The site on 2,4-dihydroxyhept-2-ene-1,7-dioic acid aldolase posed a problem of mixed chemistry. Its helices presented flexible, positively charged arginines and lysines right beside phenylalanines, so a binder had to accommodate charge and aromatic surface within the same small area. All structures and binding effects described here were predicted by calculation, and none was measured.

The target sequence was: MTMTQTGTFRTPNASRYLQQLCKHFEHKIAVDYDDRKGKAALPSGEATLAASDEALTVTVSAEDDPGLERARFIVDDHLKRFAFREDCQGMDWRAD

The starting design, a helical minibinder of 67 residues, was: MSEEEFDEFMEELADSEEKMEAMAEFLEKKGISLGGIMVFSGEFMKFVDKNRDKIDLDEFREFLKNR

A model of the two together, with the target as the first chain:
Amino acid sequence: MTMTQTGTFRTPNASRYLQQLCKHFEHKIAVDYDDRKGKAALPSGEATLAASDEALTVTVSAEDDPGLERARFIVDDHLKRFAFREDCQGMDWRAD
Amino acid sequence: MSEEEFDEFMEELADSEEKMEAMAEFLEKKGISLGGIMVFSGEFMKFVDKNRDKIDLDEFREFLKNR
Repeated sequence: MTMTQTGTFRTPNASRYLQQLCKHFEHKIAVDYDDRKGKAALPSGEATLAASDEALTVTVSAEDDPGLERARFIVDDHLKRFAFREDCQGMDWRAD
Repeated sequence: MSEEEFDEFMEELADSEEKMEAMAEFLEKKGISLGGIMVFSGEFMKFVDKNRDKIDLDEFREFLKNR
């Protein structure tokens, strides 16, 4: 049973962060992206990314809660490094 | 060193854990203590950016080659 969870980071720089995340991940996993959308085959399952003028949105997937937690950590960990100028502390993950 | 050049460097740094580790060593050798900041973190990236006036990129790149 596949579980998903969606996180949001409000920023005018969403496209830049989407591309930085996807470029970094494609060294290790299958990734397909452009300046507005991305898909990455994370260990836990597929993640999708979307950039608007106002926010970066990431949906992660996994087969259980520990897998979902690992996926959120991977995204948050890397985003905090790329968005350091905005003092990013991770995404706002919705309870689904 | 221009703002643009250092900003490009910061993107290179964020993308490479090897370079982040090397930068941490470089800063410590110059007497700039990390004070317990984790190297693979946003806090480290901010620390490097805050200390940009103390970092000569040519010197760092030479340090990296000789590491």

Substitutions were made on the incumbent, the best design up to that point, and judged against it. Each one names a binder position.

The first step was A14L, at an alanine in helix 1 that rested against target F82. Computed binding went down. The leucine reached target R81 as well as F82, and polar contacts appeared at neighboring positions, so the loss was not for want of contact. A larger side chain may have altered how the helix sat.

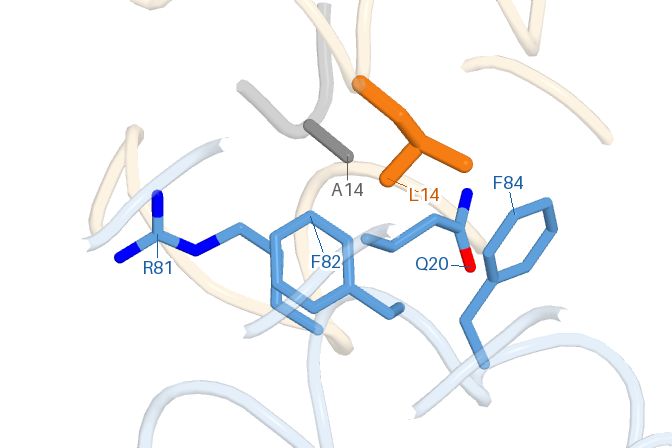
A14L near target R81 and F82, with the old side chain gray, the new one orange and target residues blue, as in the other close-ups. Throughout, dashed lines are the polar contacts of just the one model drawn; only those that persist from model to model count as bonds in the text.

Next came G42Q in helix 3, where the glycine only grazed target K80, R81 and F84. The modelled interaction got stronger, and this design became the incumbent. The glutamine lay against K80 and F84 and hydrogen-bonded to the target backbone at K80 and C88. Its slender stem and amide tip probably suited a space bordered by main-chain polar groups.

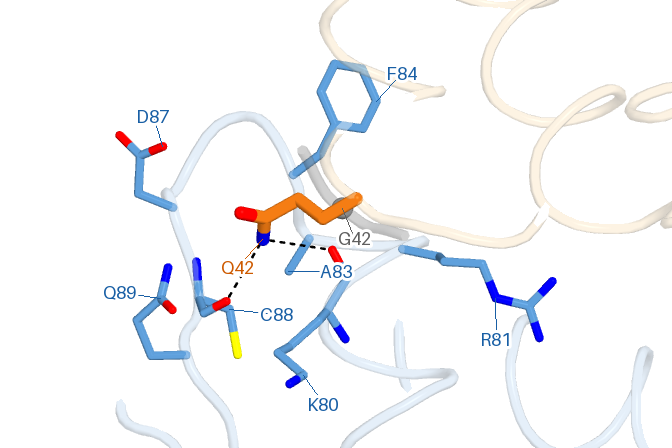
G42Q with target K80, F84 and C88.

M20Y and R52H were then made together. M20, in helix 2, had leaned on target R81, while R52, in helix 3, sat near the like charge of target R85. The calculation strongly disfavored the pair. Y20 kept the packing on R81 and added a hydrogen bond, H52 made no steady contact, and binder D49 paired with R85, but binder E17 lost its salt bridge to R81. That loss may have mattered, although the two substitutions could not be separated.

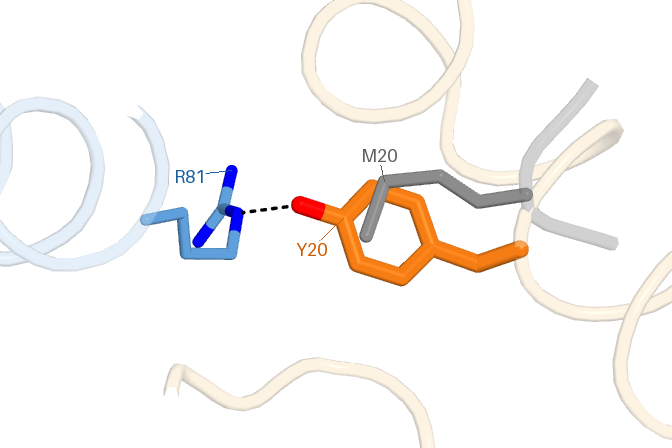
M20Y beside target R81.

The following step combined E17Y with Q42W. E17, in helix 2, had formed salt bridges with target K28 and R81, and Q42 had held the target backbone at K80 and C88. Computed binding went down sharply. The complex could not be placed reliably, leaving no contacts to interpret, though giving up both polar anchors for large rings was a plausible cause.

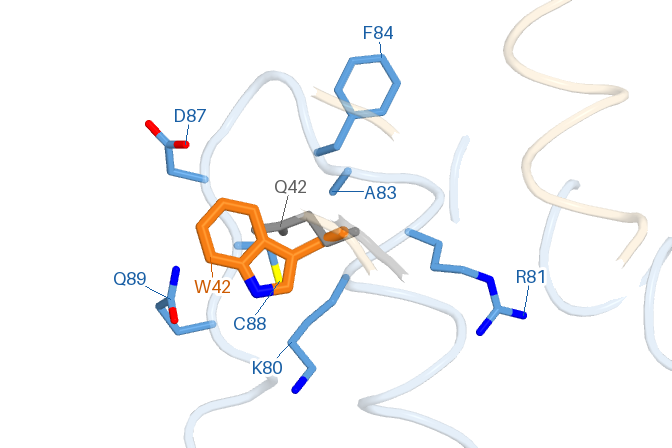
Q42W with target K80, F84 and C88.

E17L changed that same salt-bridging glutamate alone. The modelled interaction got weaker. The leucine only brushed target R81, and new links from binder A14 to R81 and binder D49 to target R85 did not compensate. A hydrocarbon was probably a poor replacement for a carboxylate among positive charges.

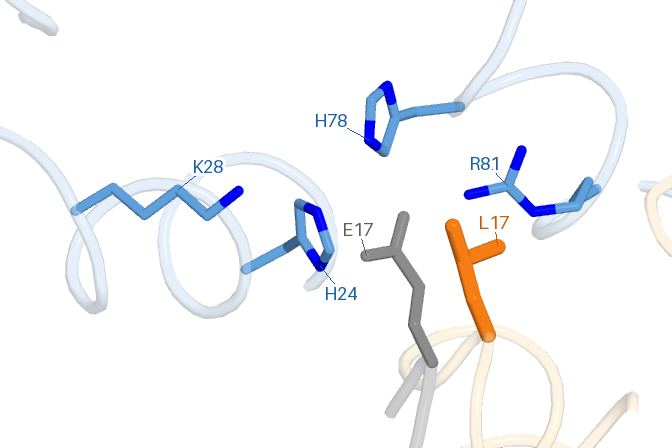
E17L near target K28 and R81.

In helix 1, E11F replaced a glutamate that was paired with target R16. It was heavily disfavored by the calculation. The ring settled against R16 and target Q20, and the D49 bridge to target R85 appeared again. Packing apparently could not stand in for charge pairing on this polar patch.

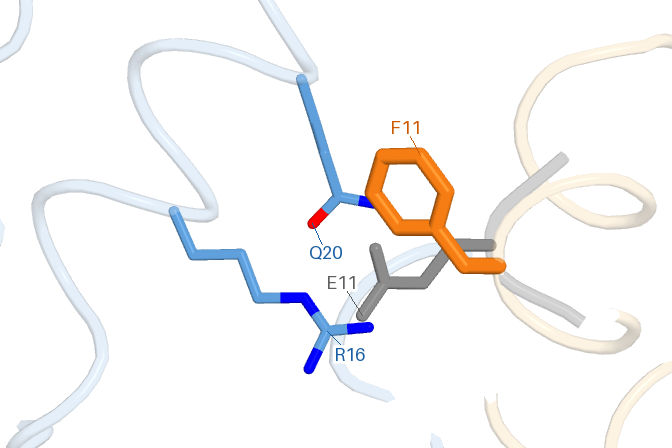
E11F with target R16 and Q20.

E17T and Q42K came next, again changing the binder's partners for target K28 and R81 and for the K80 and C88 backbone. Computed binding fell a long way, and no trustworthy pose emerged. Removing an acid and adding a base would be expected to hurt against a positive surface, but neither change could be blamed individually.

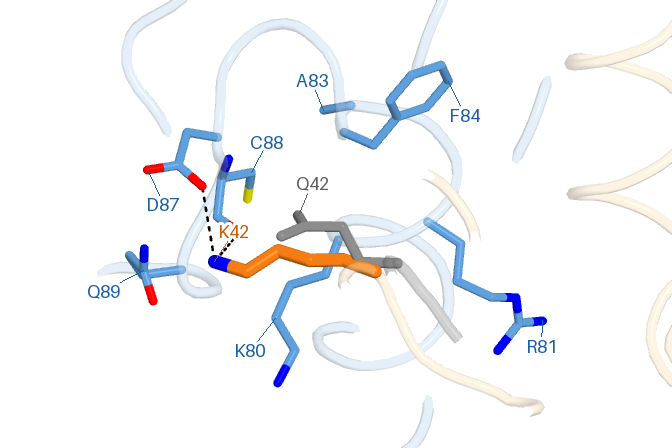
Q42K near target K80, R81 and C88.

M45Q altered a helix 3 methionine that lay across target R81 and F84. The modelled interaction weakened. Glutamine retained F84 but no longer packed on R81, even as binder D49 picked up target R85. The nonpolar methionine likely fitted better between an aromatic ring and an arginine's stem.

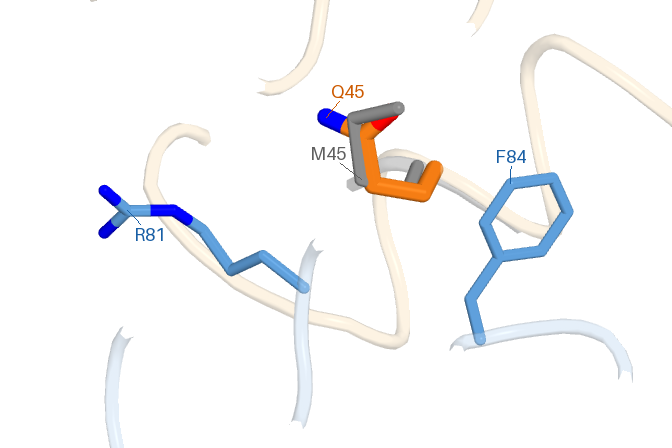
M45Q with target R81 and F84.

The next step paired D15Q with Q42G. D15, in helix 1, had a backbone hydrogen bond to target H24, and Q42 still made its contacts with target K80, F84 and C88. Computed binding went up, and this became the new incumbent. Q15 kept the backbone bond, hydrogen-bonded additionally to H24 and the backbone of target Q20, and packed against target K23, H24 and F82. Binder D49 bridged to target R85, while G42 returned to glancing contact. Because the glycine was restored, this design differed from the start only by D15Q, so the credit could go to Q15, probably for its longer reach and its amide.

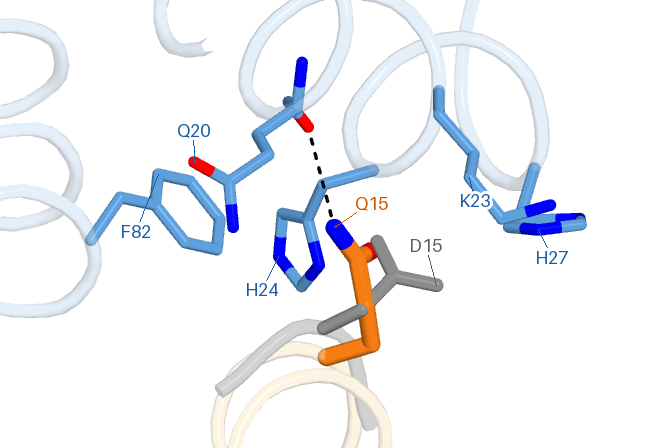
D15Q among target Q20, K23, H24 and F82.

G42K and M45Y were then tried together, at the glycine skimming target K80, R81 and F84 and the methionine covering R81 and F84. The modelled interaction got much weaker, with no dependable placement of the binder. Repulsion at the lysine or crowding by the tyrosine could each have contributed.

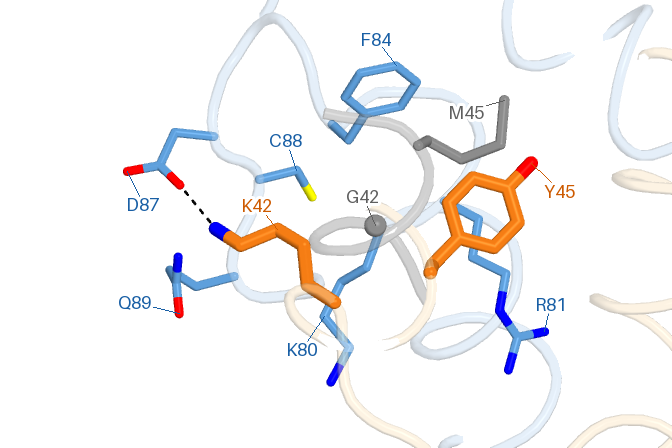
G42K and M45Y near target K80, R81 and F84.

G42W changed the same lightly contacting glycine by itself. The calculation disfavored it by a wide margin. Tryptophan packed only on target K80. Since glutamine had helped here earlier, the space seemed to accept a narrow, flexible side chain far more readily than a broad, rigid one.

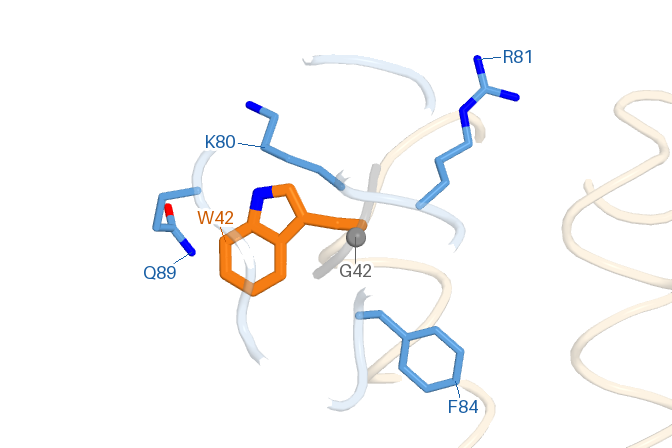
G42W with target K80, R81 and F84.

A14F was combined with D49F. A14 had touched target F82, and D49, in helix 3, had packed on target F84 while pairing with R85. Computed binding dropped steeply. F14 contacted target R81 and F82, and F49 kept F84 without the salt bridge. Binder F6 and E11 found new partners, but Q15 lost its backbone bonds with target Q20 and H24 and its packing on H24. Bulk at position 14 may have displaced helix 1, consistent with the leucine result, though D49F could share responsibility.

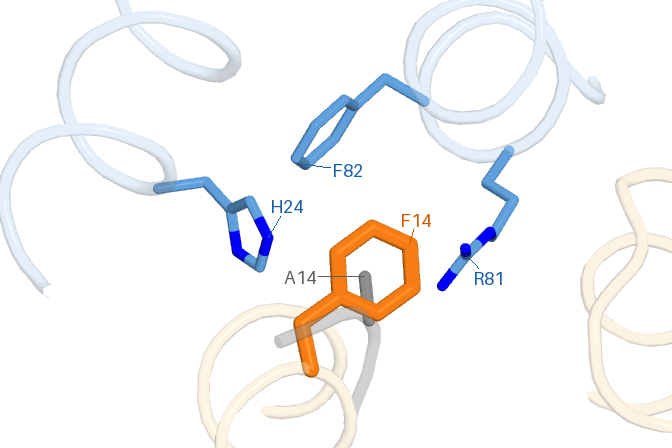
A14F near target H24, R81 and F82, with the old binder laid onto the new pose.

E17N returned to the glutamate that, in this incumbent, both packed and paired with target R81. The modelled interaction got weaker. Asparagine managed a hydrogen bond to R81 but no salt bridge. Taken with the leucine, this suggested that the negative charge mattered, beyond polarity alone.

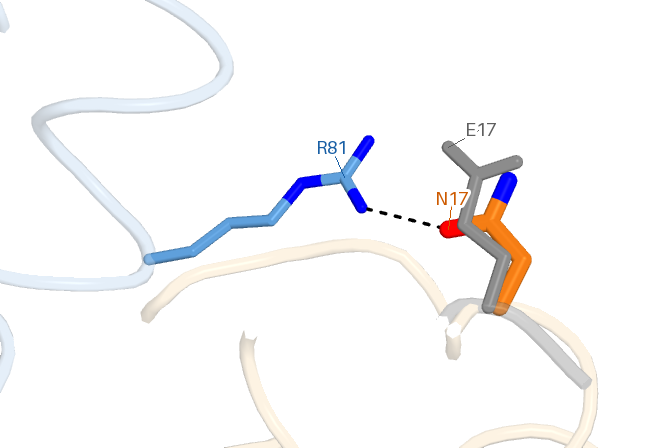
E17N beside target R81.

E11D shortened a glutamate that by now made only faint contact with target Q20. The calculation favored it, and it took over as the incumbent. The aspartate formed salt bridges with target R16 and R85, and binder D7 gained a backbone hydrogen bond to R85. Meanwhile binder D49 gave up R85, and binder R52 was no longer close to that like charge. The shorter acid probably drew R85 toward helix 1 and into a better electrostatic setting.

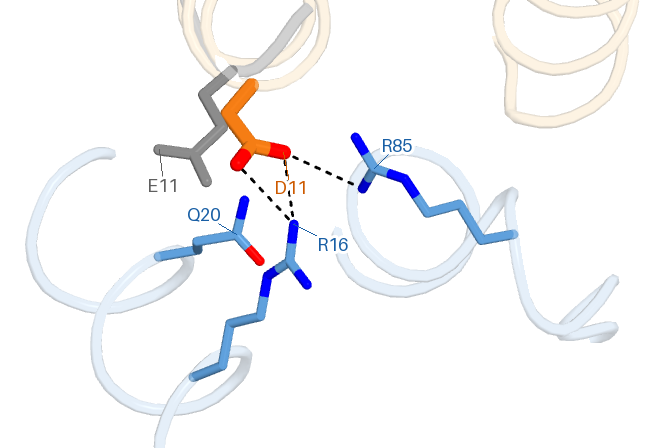
E11D with target R16, Q20 and R85.

Q15A was then made with K30N. Q15 had engaged target Q20, K23, H24 and F82, whereas K30, in helix 2, had no steady target contact. Computed binding went down. A15 kept only the backbone bond to H24 and packing on F82, and N30 stayed out of the interface. Losing the glutamine's contacts was the likelier cause, though it was not isolated.

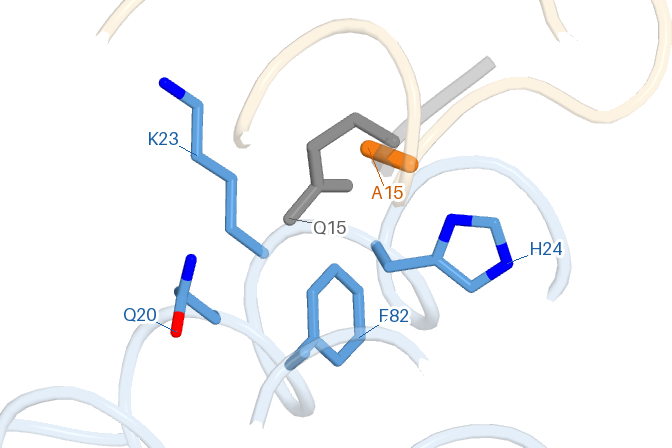
Q15A among target Q20, K23, H24 and F82.

M20P replaced the helix 2 methionine resting on target R81. The modelled interaction became far weaker. Proline scarcely reached R81, and binder E17 switched from R81 to target K28. Farther away, binder D7 lost its bridge to target R85 and Q15 its packing on target H24. Proline lacks a backbone NH, and distortion of the helix could explain such widespread changes.

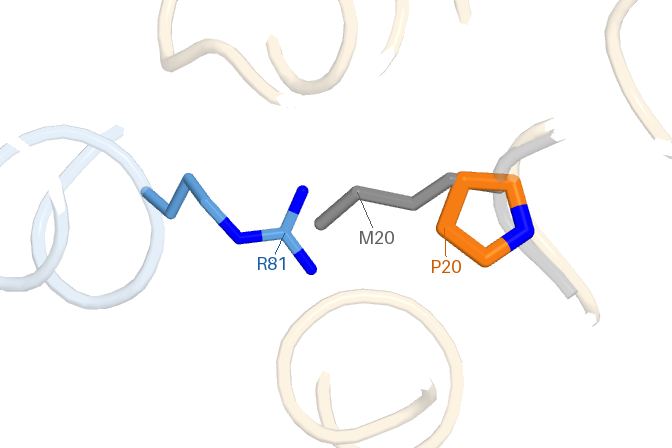
M20P beside target R81.

The best design overall carried E11D and D15Q. Its predicted binding was far stronger than that of the start, and its interface was modelled with confidence.

Its sequence was: MSEEEFDEFMDELAQSEEKMEAMAEFLEKKGISLGGIMVFSGEFMKFVDKNRDKIDLDEFREFLKNR

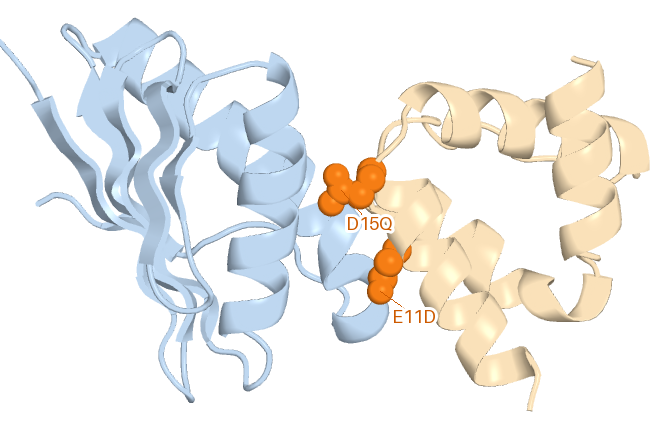
The final complex, with the target pale blue, the binder pale orange and the side chains that differ from the start as orange spheres.

The predictions favored a binder that met the target's arginines with acids: D7 at R85, a short D11 at R16 and R85, and E17 at R81. They favored glutamine at binder position 15, where it could both pack and hydrogen-bond around target Q20, K23 and H24, and a small alanine at position 14 against target F82. Binder M20 and M45 supplied flexible nonpolar cover for target R81, while M10, M45, K46 and D49 surrounded target F84, with K46 also pairing with target D87. Glutamine at position 42 improved computed binding but was never tested alongside Q15. The changes to avoid, by these calculations, were neutralizing position 11 or 17, enlarging position 14, making position 45 polar and putting proline at position 20. Every step that introduced an aromatic ring was strongly disfavored, although most of those steps carried a second substitution.